# Nanobody mutations at the heme oxygenase interface

The target was heme oxygenase (staphylobilin-producing) from Bacillales.

Target sequence: MFAIMRSITVTEGNSHQVVERFNQADILEEQPGFVDLNIMVKQTRKGEEEVVLLFRWESEEAWKNWEKSDDHVQGHRQKAGQPKPEYVVDSTNAKYDIKAIKTGTSNITKS

Starting nanobody (VHH), numbered sequentially along the chain: DVQLVESGGGLVQPGGSLRLSCAASGFTLSDFNMSWFRQAPGKEREFIGAIMAVGGITYYADSEKGRFTISRDNSKNTLYLQMNSLRPEDTAVYYCAAEQISSINPDRWYDYWGQGTLVTVSS

The predicted pose of the binder on its target:
Amino acid sequence: MFAIMRSITVTEGNSHQVVERFNQADILEEQPGFVDLNIMVKQTRKGEEEVVLLFRWESEEAWKNWEKSDDHVQGHRQKAGQPKPEYVVDSTNAKYDIKAIKTGTSNITKS
Amino acid sequence: DVQLVESGGGLVQPGGSLRLSCAASGFTLSDFNMSWFRQAPGKEREFIGAIMAVGGITYYADSEKGRFTISRDNSKNTLYLQMNSLRPEDTAVYYCAAEQISSINPDRWYDYWGQGTLVTVSS
């Protein structure tokens, strides 16, 4: 299993705007091998805020097929070069091989 | 620090050719979706084409129809735009831009932009 972790740093008070942007229904959710997206806000009191997006895929090949797909590429063609929102300070990506998943047993109800 | 620096602009005659460069520092260019844009005086910024991080797939605006070629040299961390058969209407400031790879973003943005390089096509 494969993961992409995107970290987005925003100015104080603006993490909700990133959450809302990524929490929209999207053709991504229908793609072969897409597992889920976790949208997480780092717990902080003051200052810059951080949103972490954890995309999980059944395999790196499934993710690469999405990235090369016409559906993904067409989204880039339709955007007129929008600049980064003023509240976004920085964004980084990292790729991960998921080596193990430990699943809670008390909440699983199917085979 | 992240930086994109375009170069190679200048004055060229109609029908001529020019190669623009976009040097990246502070990140690995091949890990990003890279695009070229241009903005003519008094016009809206327009998309020229892109090279995708995954697979190195290129695609172009319909208006460019084979005159322009996007490439990259990973060893130099540099993006290129080869422009052939230049016309006066190609006169513009040319920008490169970098977008983080992500599965999707409904309001996609380009994280990094260059300062631009001027191309003037005049007889």
């Amino acid at each position: 299993m494969f993961a992409i972790m995107r970290s987005i740093t925003v100015t104080e008070g603006n993490s909700h705007q990133v959450v809302e942007r990524f929490n929209q229904a999207d053709i991504l959710e229908e793609q072969p091998g897409f597992v889920d997206l976790n949208i997480m806000v780092k717990q902080t009191r003051k200052g810059e805020e951080e949103v972490v997006l954890l995309f999980r895929w059944e395999s790196e090949e499934a993710w690469k097929n999405w990235e090369k797909s016409d559906d993904h590429v067409q989204g880039h063609r339709q955007k007129a070069g929008q600049p980064k929102p003023e509240y976004v300070v920085d964004s980084t990506n990292a790729k991960y091989d998921i080596k193990a998943i430990k699943t809670g047993t008390s909440n699983i109800t199917k085979s | 620090d992240v930086q994109l620096v375009e170069s190679g602009g200048g004055l060229v005659q109609p029908g001529g050719s020019l190669r623009l460069s976009c040097a990246a520092s502070g990140f690995t260019l091949s890990d990003f979706n890279m695009s070229w844009f241009r903005q003519a005086p008094g016009k809206e910024r327009e998309f020229i084409g892109a090279i995708m991080a995954v697979g190195g797939i290129t695609y172009y605006a319909d208006s460019e129809k084979g005159r322009f070629t996007i490439s990259r040299d990973n060893s130099k961390n540099t993006l290129y735009l080869q422009m052939n058969s230049l016309r006066p209407e190609d006169t513009a400031v040319y920008y490169c831009a970098a977008e983080q790879i992500s599965s999707i973003n409904p309001d996609r943005w380009y994280d990094y932009w260059g300062q631009g390089t001027l191309v003037t096509v005049s007889s």

All structures were predicted, and effects on binding were inferred from those models rather than measured.

## 1. I104S, P106L

Together, I104S and P106L in CDR3 were expected to enhance affinity. Ile104 had rested against target Asp26 and Leu28, whereas Ser104 hydrogen-bonded to Asp26 and touched Phe22 and Phe55. Leu106 replaced a loosely engaged proline, contacting target Phe22 and Asp26 and bonding to Arg21 through its backbone. Binder Asn105 also gained hydrogen bonds to target His72, suggesting a better-seated loop. Both mutations entered the parent sequence.

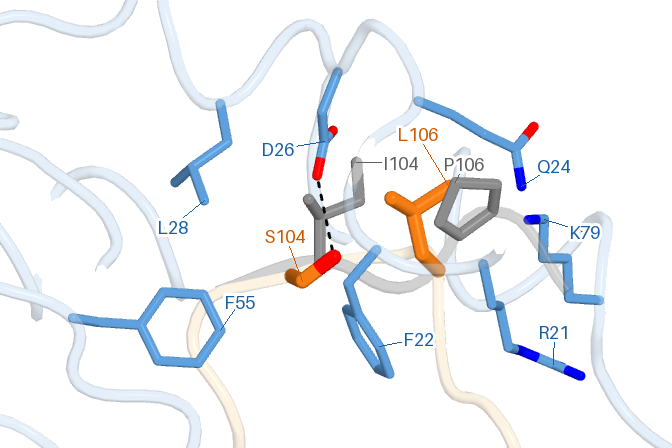
I104S and P106L, with old side chains in gray, new ones in orange, and target residues including Arg21, Phe22 and Asp26 in blue. Dashes in these pictures mark polar contacts in a single prediction; the discussion ignores those that don't recur across predictions.

## 2. I101P, S104G, L106P

The modelled interface deteriorated with I101P, S104G and L106P. Pro101 kept the backbone hydrogen bond to target Asn93 but lost contact with Trp63. Gly104 had no hydroxyl to offer target Asp26, and Pro106 lost the backbone bond to target Arg21. Changing glycine and proline content may also have altered the flexibility of CDR3. The parent sequence was retained.

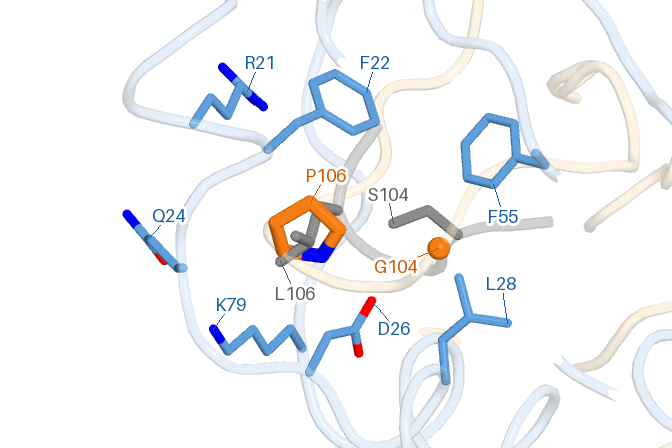
L106P and S104G near target Arg21, Phe22, Asp26 and Phe55.

## 3. V54T, S102A

V54T with S102A was computed to be unfavorable and was dropped. In CDR2, Thr54 gained hydrogen bonds to target Glu67 but gave up valine's contact with Trp63. Binder position 102 made little contact before or after, although neighboring Ser103 lost its hydrogen bond to target Trp57. The added polar contacts apparently did not offset the losses.

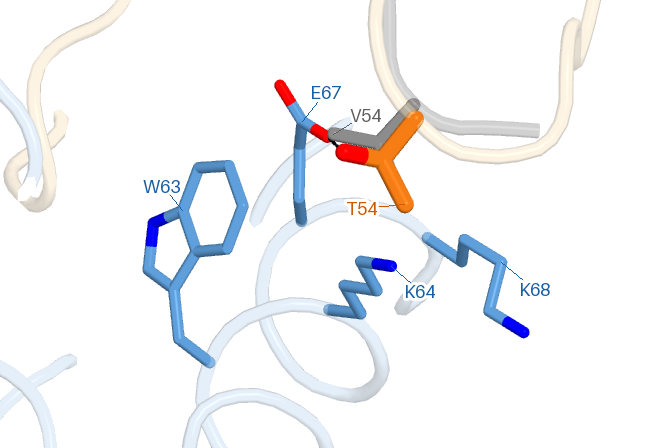
V54T beside target Trp63, Lys64, Glu67 and Lys68.

## 4. S104M, L106P

S104M plus L106P was predicted to be harmless, with no clear gain. Met104 traded the hydrogen bond to target Asp26 for broader contact across Phe22, Asp26, Leu28 and Phe55. Here Pro106 preserved the backbone bond to target Arg21. This mixed patch seemed to accept either a small hydrogen-bond donor or a flexible hydrophobic side chain. The parent sequence stayed unchanged.

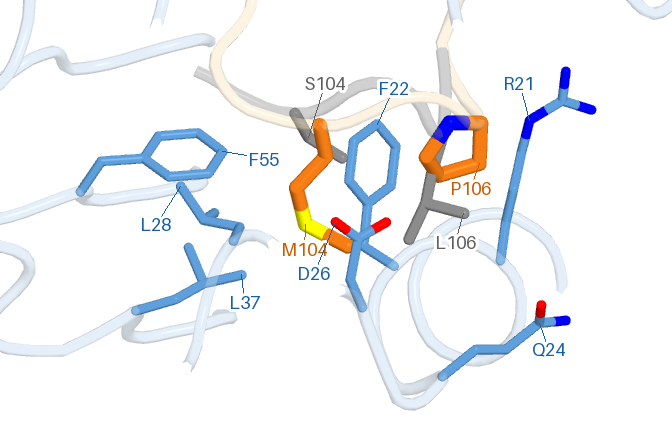
S104M and L106P with target Arg21, Phe22, Leu28 and Phe55.

## 5. M52F, R108P

M52F and R108P gave a predicted loss, and neither was kept. Phe52 in CDR2 reached target His72 and Val73 in addition to His76. In CDR3, however, Pro108 touched only target Arg21, abandoning arginine's hydrogen bond to His72 and its contacts with His76 and Lys79. Proline cannot donate a hydrogen bond, which may have suited this polar helix poorly.

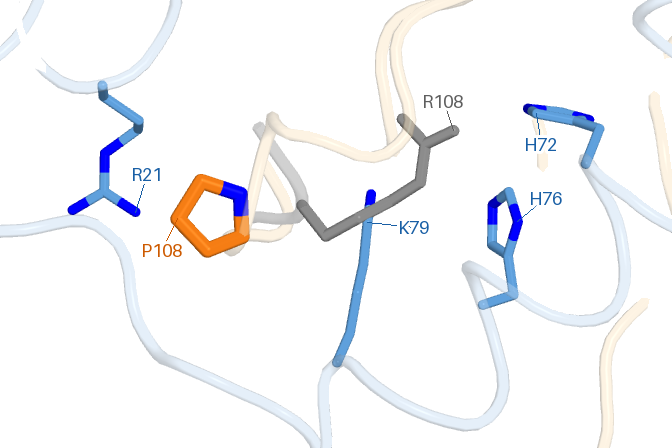
R108P with target Arg21, His72, His76 and Lys79.

## 6. V54N, I57D, D111H

The variant carrying V54N, I57D and D111H was expected to reduce affinity sharply. In CDR2, Asn54 hydrogen-bonded to target Glu67, and Asp57 formed a salt bridge with target Lys68 while leaving Val73. His111 in CDR3 lost the hydrogen bond to target Ser91, and binder Tyr59 separated from target His76. Stripping water from the new polar groups may have cost more than their bonds returned. The variant was discarded.

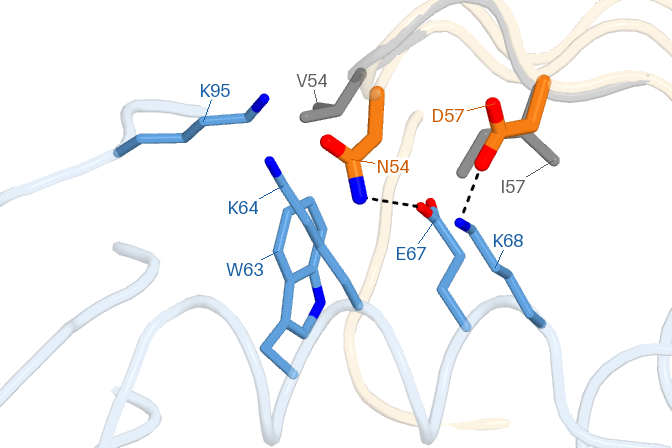
V54N and I57D near target Glu67 and Lys68, with the old binder overlaid on the new pose.

## 7. S102T, R108N, D111L

With S102T, R108N and D111L in CDR3, the modelled interface improved. Thr102 hydrogen-bonded to target Arg6, which serine had only grazed. Asn108 replaced arginine's bond to target His72 with bonds to the side chain and backbone of His76. Leu111 lay against target Ser91 without aspartate's hydrogen bond, while binder Gln100 gained bonds to target Ser91 and Arg6. The individual contributions were unresolved, and all three mutations joined the parent sequence.

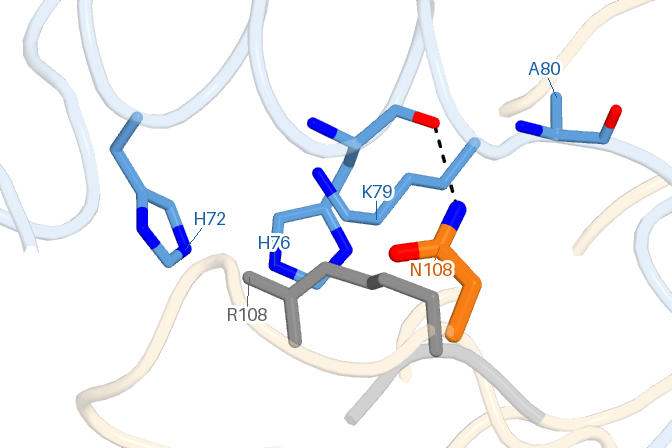
R108N beside target His72, His76 and Lys79.

## 8. Y59F, D107N, W109L

Y59F, D107N and W109L were predicted to be harmful together. Phe59 in CDR2 kept tyrosine's contacts. In CDR3, neutral Asn107 exchanged a salt bridge with target Arg6 for a hydrogen bond to His76, and the smaller Leu109 no longer reached target Arg6 or Lys84. Binder Gln100 also lost its bond to that arginine, making withdrawal from it a plausible cause. None of the mutations was kept.

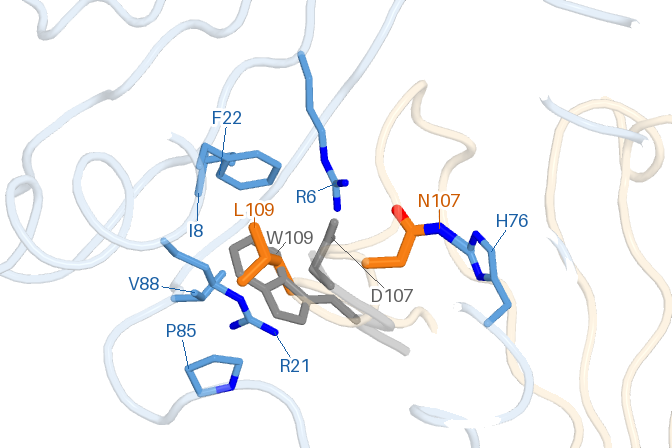
W109L and D107N with target Arg6, Ile8, His76 and Val88.

## 9. Y59R, I101W, D107A

A large predicted loss followed Y59R, I101W and D107A. Arg59 lost contact with target His76 and Arg77, perhaps through charge repulsion, and Ala107 could not form the salt bridge to target Arg6. Trp101 extended its reach to target Ile4, Ala94 and Lys95, but the added surface did not rescue the variant, which was set aside.

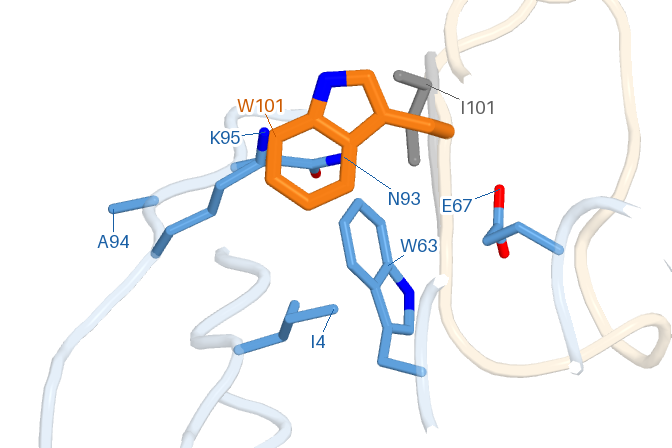
I101W among target Ile4, Trp63, Asn93 and Lys95.

## 10. S103K, N108R

S103K with N108R was computed to be strongly unfavorable. Ser103 had hydrogen-bonded to target Trp57 and Trp63 and, through its backbone, Trp66. Lys103 lost these bonds and brought a positive charge near target Arg6. Arg108 shifted its hydrogen bonding from target His76 back to His72. Since earlier parent sequences had accommodated Arg108, the lysine was the likelier problem, though it was not tested alone. Both mutations were dropped.

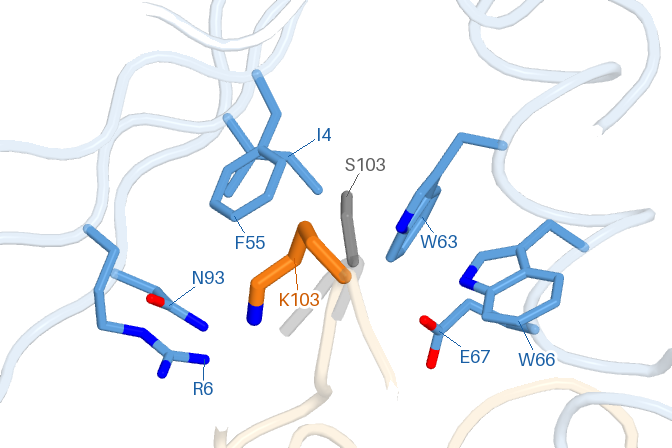
S103K near target Arg6, Phe55, Trp63 and Trp66.

## 11. M52L, V54I, T102M

Combining M52L, V54I and T102M was expected to reduce affinity. Leu52 largely lost methionine's contacts with target Val73 and His76, while Ile54 kept the same partners as valine. Met102 gave up the hydrogen bond to target Arg6 and lay against Ile4 and Asn93 instead. The contacts thus pointed more to binder positions 52 and 102 than to 54. The parent sequence stood.

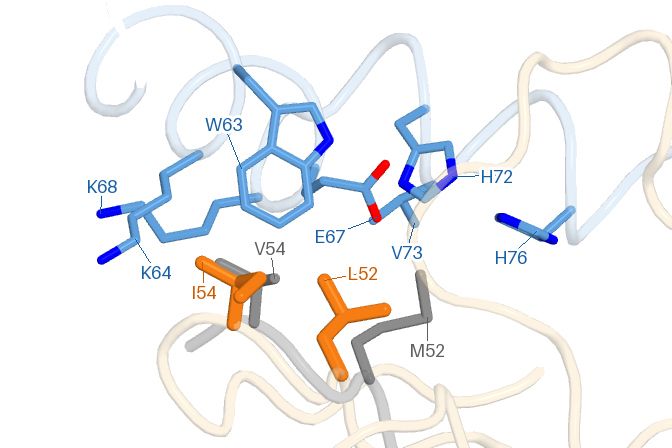
V54I and M52L along target Trp63, Glu67, Val73 and His76.

## 12. E99D, Q100N, W109Y

E99D, Q100N and W109Y left predicted affinity about the same and were not adopted. In CDR3, Asp99 swapped a hydrogen bond to target His76 for a salt bridge with Lys79. The shorter Asn100 bonded to target Asn93 instead of Arg6 and Ser91. Tyr109 lost target Ile8 and Arg21 but stayed on Lys84, Pro85 and Val88 and hydrogen-bonded to Arg6. These exchanges appeared to cancel out.

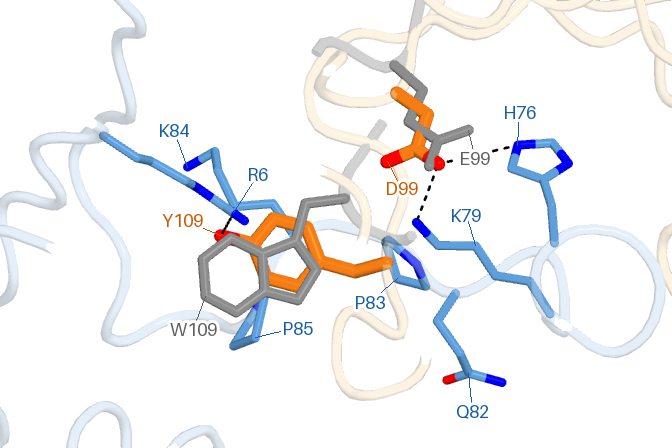
W109Y and E99D with target Arg6, His76, Lys79 and Pro85.

## 13. A53W, V54I

A53W and V54I in CDR2 produced a predicted gain. Ala53 had made no consistent contact, but Trp53 lay against target Trp63, Lys64 and Glu67 and hydrogen-bonded to the glutamate. Ile54 left target Trp63 while remaining on Lys64, Glu67 and Lys68. Tryptophan's broad ring and NH donor plausibly suited this partly aromatic, partly charged helix, although its effect was not isolated. Both mutations passed into the parent sequence.

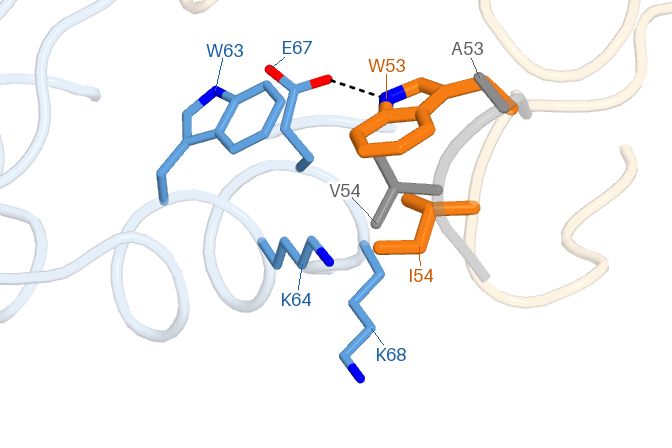
V54I and A53W against target Trp63, Lys64, Glu67 and Lys68.

## 14. D107W, N108D, W109I

The modelled interface deteriorated markedly under D107W, N108D and W109I. Trp107 took over much of the surface that binder Trp109 had covered, including target Ile8, Phe22, Pro85 and Val88, but the salt bridge to Arg6 disappeared. Ile109 touched only target Ser91, and Asp108 lost asparagine's bonds to the target backbone. Relocating the aromatic ring apparently could not replace the original arrangement, which was retained.

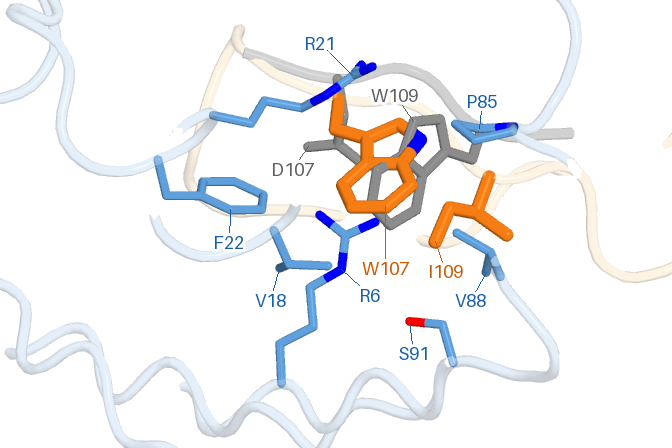
D107W and W109I with target Arg6, Phe22, Val88 and Ser91.

## 15. M52L, Y59K

M52L plus Y59K was predicted to be very harmful and was discarded. Leu52 stayed on target Val73 but exchanged His76 for Lys68. Lys59 formed a salt bridge with target Asp70 while giving up tyrosine's contacts with His76 and Arg77. Both CDR2 positions had therefore left target His76, which may have outweighed the new charge pair.

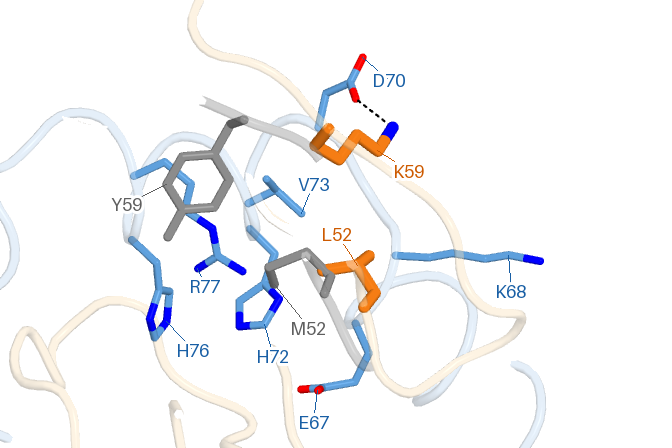
Y59K and M52L near target Asp70, Val73, His76 and Arg77.

## 16. I57T, L106S, N108L

I57T, L106S and N108L were computed to be unfavorable as a set. Thr57 lost contact with target Lys68. Ser106 gained a hydrogen bond to target Asp26 but lacked leucine's packing against Arg21 and Gln24. Leu108 still touched target His76 and Lys79, yet its nonpolar side chain could not bond to their backbone. Any of these losses could have contributed, and the parent sequence was kept.

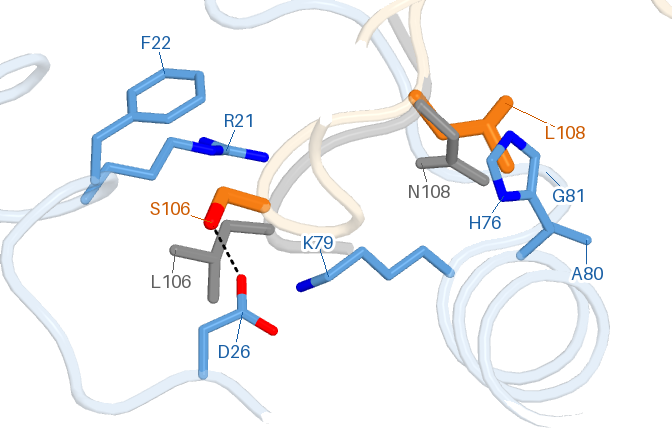
L106S and N108L with target Arg21, Asp26, His76 and Lys79.

## 17. N33D, E99D

N33D and E99D were expected to reduce affinity substantially. Asp33 in CDR1 hydrogen-bonded to target His76, which asparagine had only brushed, but placed a negative charge near Glu67. Asp99 again traded its bond to target His76 for a salt bridge with Lys79. Because E99D had been tolerated in variant 12, albeit with other mutations, repulsion at binder position 33 was the likelier explanation. Neither was carried forward.

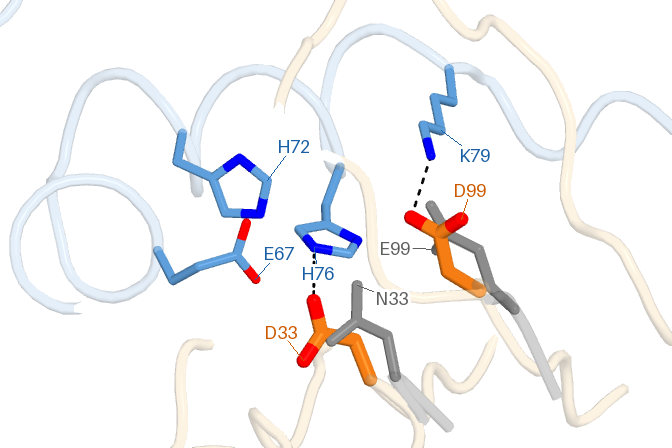
N33D and E99D near target Glu67, His76 and Lys79.

## 18. E99N, N105H, W109Y

E99N, N105H and W109Y resulted in a predicted loss and were not kept. Asn99 lost the hydrogen bond to target His76. His105 remained against target Trp66 but lacked asparagine's bonds to His72 and the Asp71 backbone. Tyr109 bonded to target Arg6 while uncovering Ile8, Arg21 and Phe22. Tyrosine had been tolerated in variant 12, so the lost polar contacts may have mattered more.

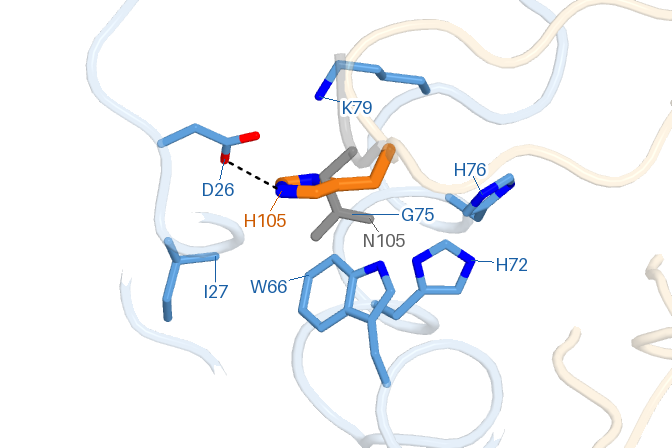
N105H among target Asp26, Trp66, His72 and Lys79.

## Final design and what the predictions favor

The best design was variant 13, carrying A53W, V54I, S102T, I104S, P106L, R108N and D111L. Its modelled interface was far better than the starting one and was predicted with confidence.

Final sequence: DVQLVESGGGLVQPGGSLRLSCAASGFTLSDFNMSWFRQAPGKEREFIGAIMWIGGITYYADSEKGRFTISRDNSKNTLYLQMNSLRPEDTAVYYCAAEQITSSNLDNWYLYWGQGTLVTVSS

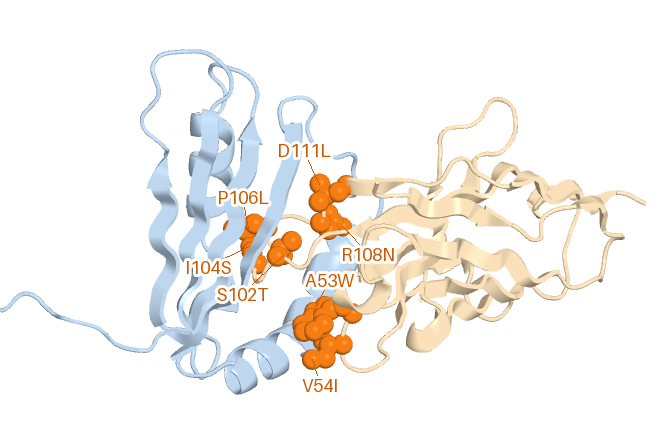
The final complex, with the target in pale blue, the binder in pale orange and the mutated side chains as orange spheres.

The predictions favored a CDR3 combining compact polar residues with hydrophobic anchors. Binder Ser103 and Ser104 bonded to target Trp57 and Asp26, respectively, while binder Asn105 and Asn108 engaged the target helix from Asp71 to Lys79. Binder Gln100, Thr102 and acidic Asp107 gathered around target Arg6. Binder Leu106 covered target Arg21 and Phe22, and an aromatic residue at binder position 109 covered target Lys84, Pro85 and Val88.

In CDR2, the models favored hydrophobic or aromatic side chains at positions 52, 53, 54, 57 and 59, facing the target's helical surface from Trp63 to Arg77.

They disfavored variants that placed positive charge near target Arg6 or negative charge near target Glu67, removed the salt bridge from binder Asp107, or traded CDR2 packing for new polar contacts. Because every variant combined mutations, these preferences for individual positions remain inferences.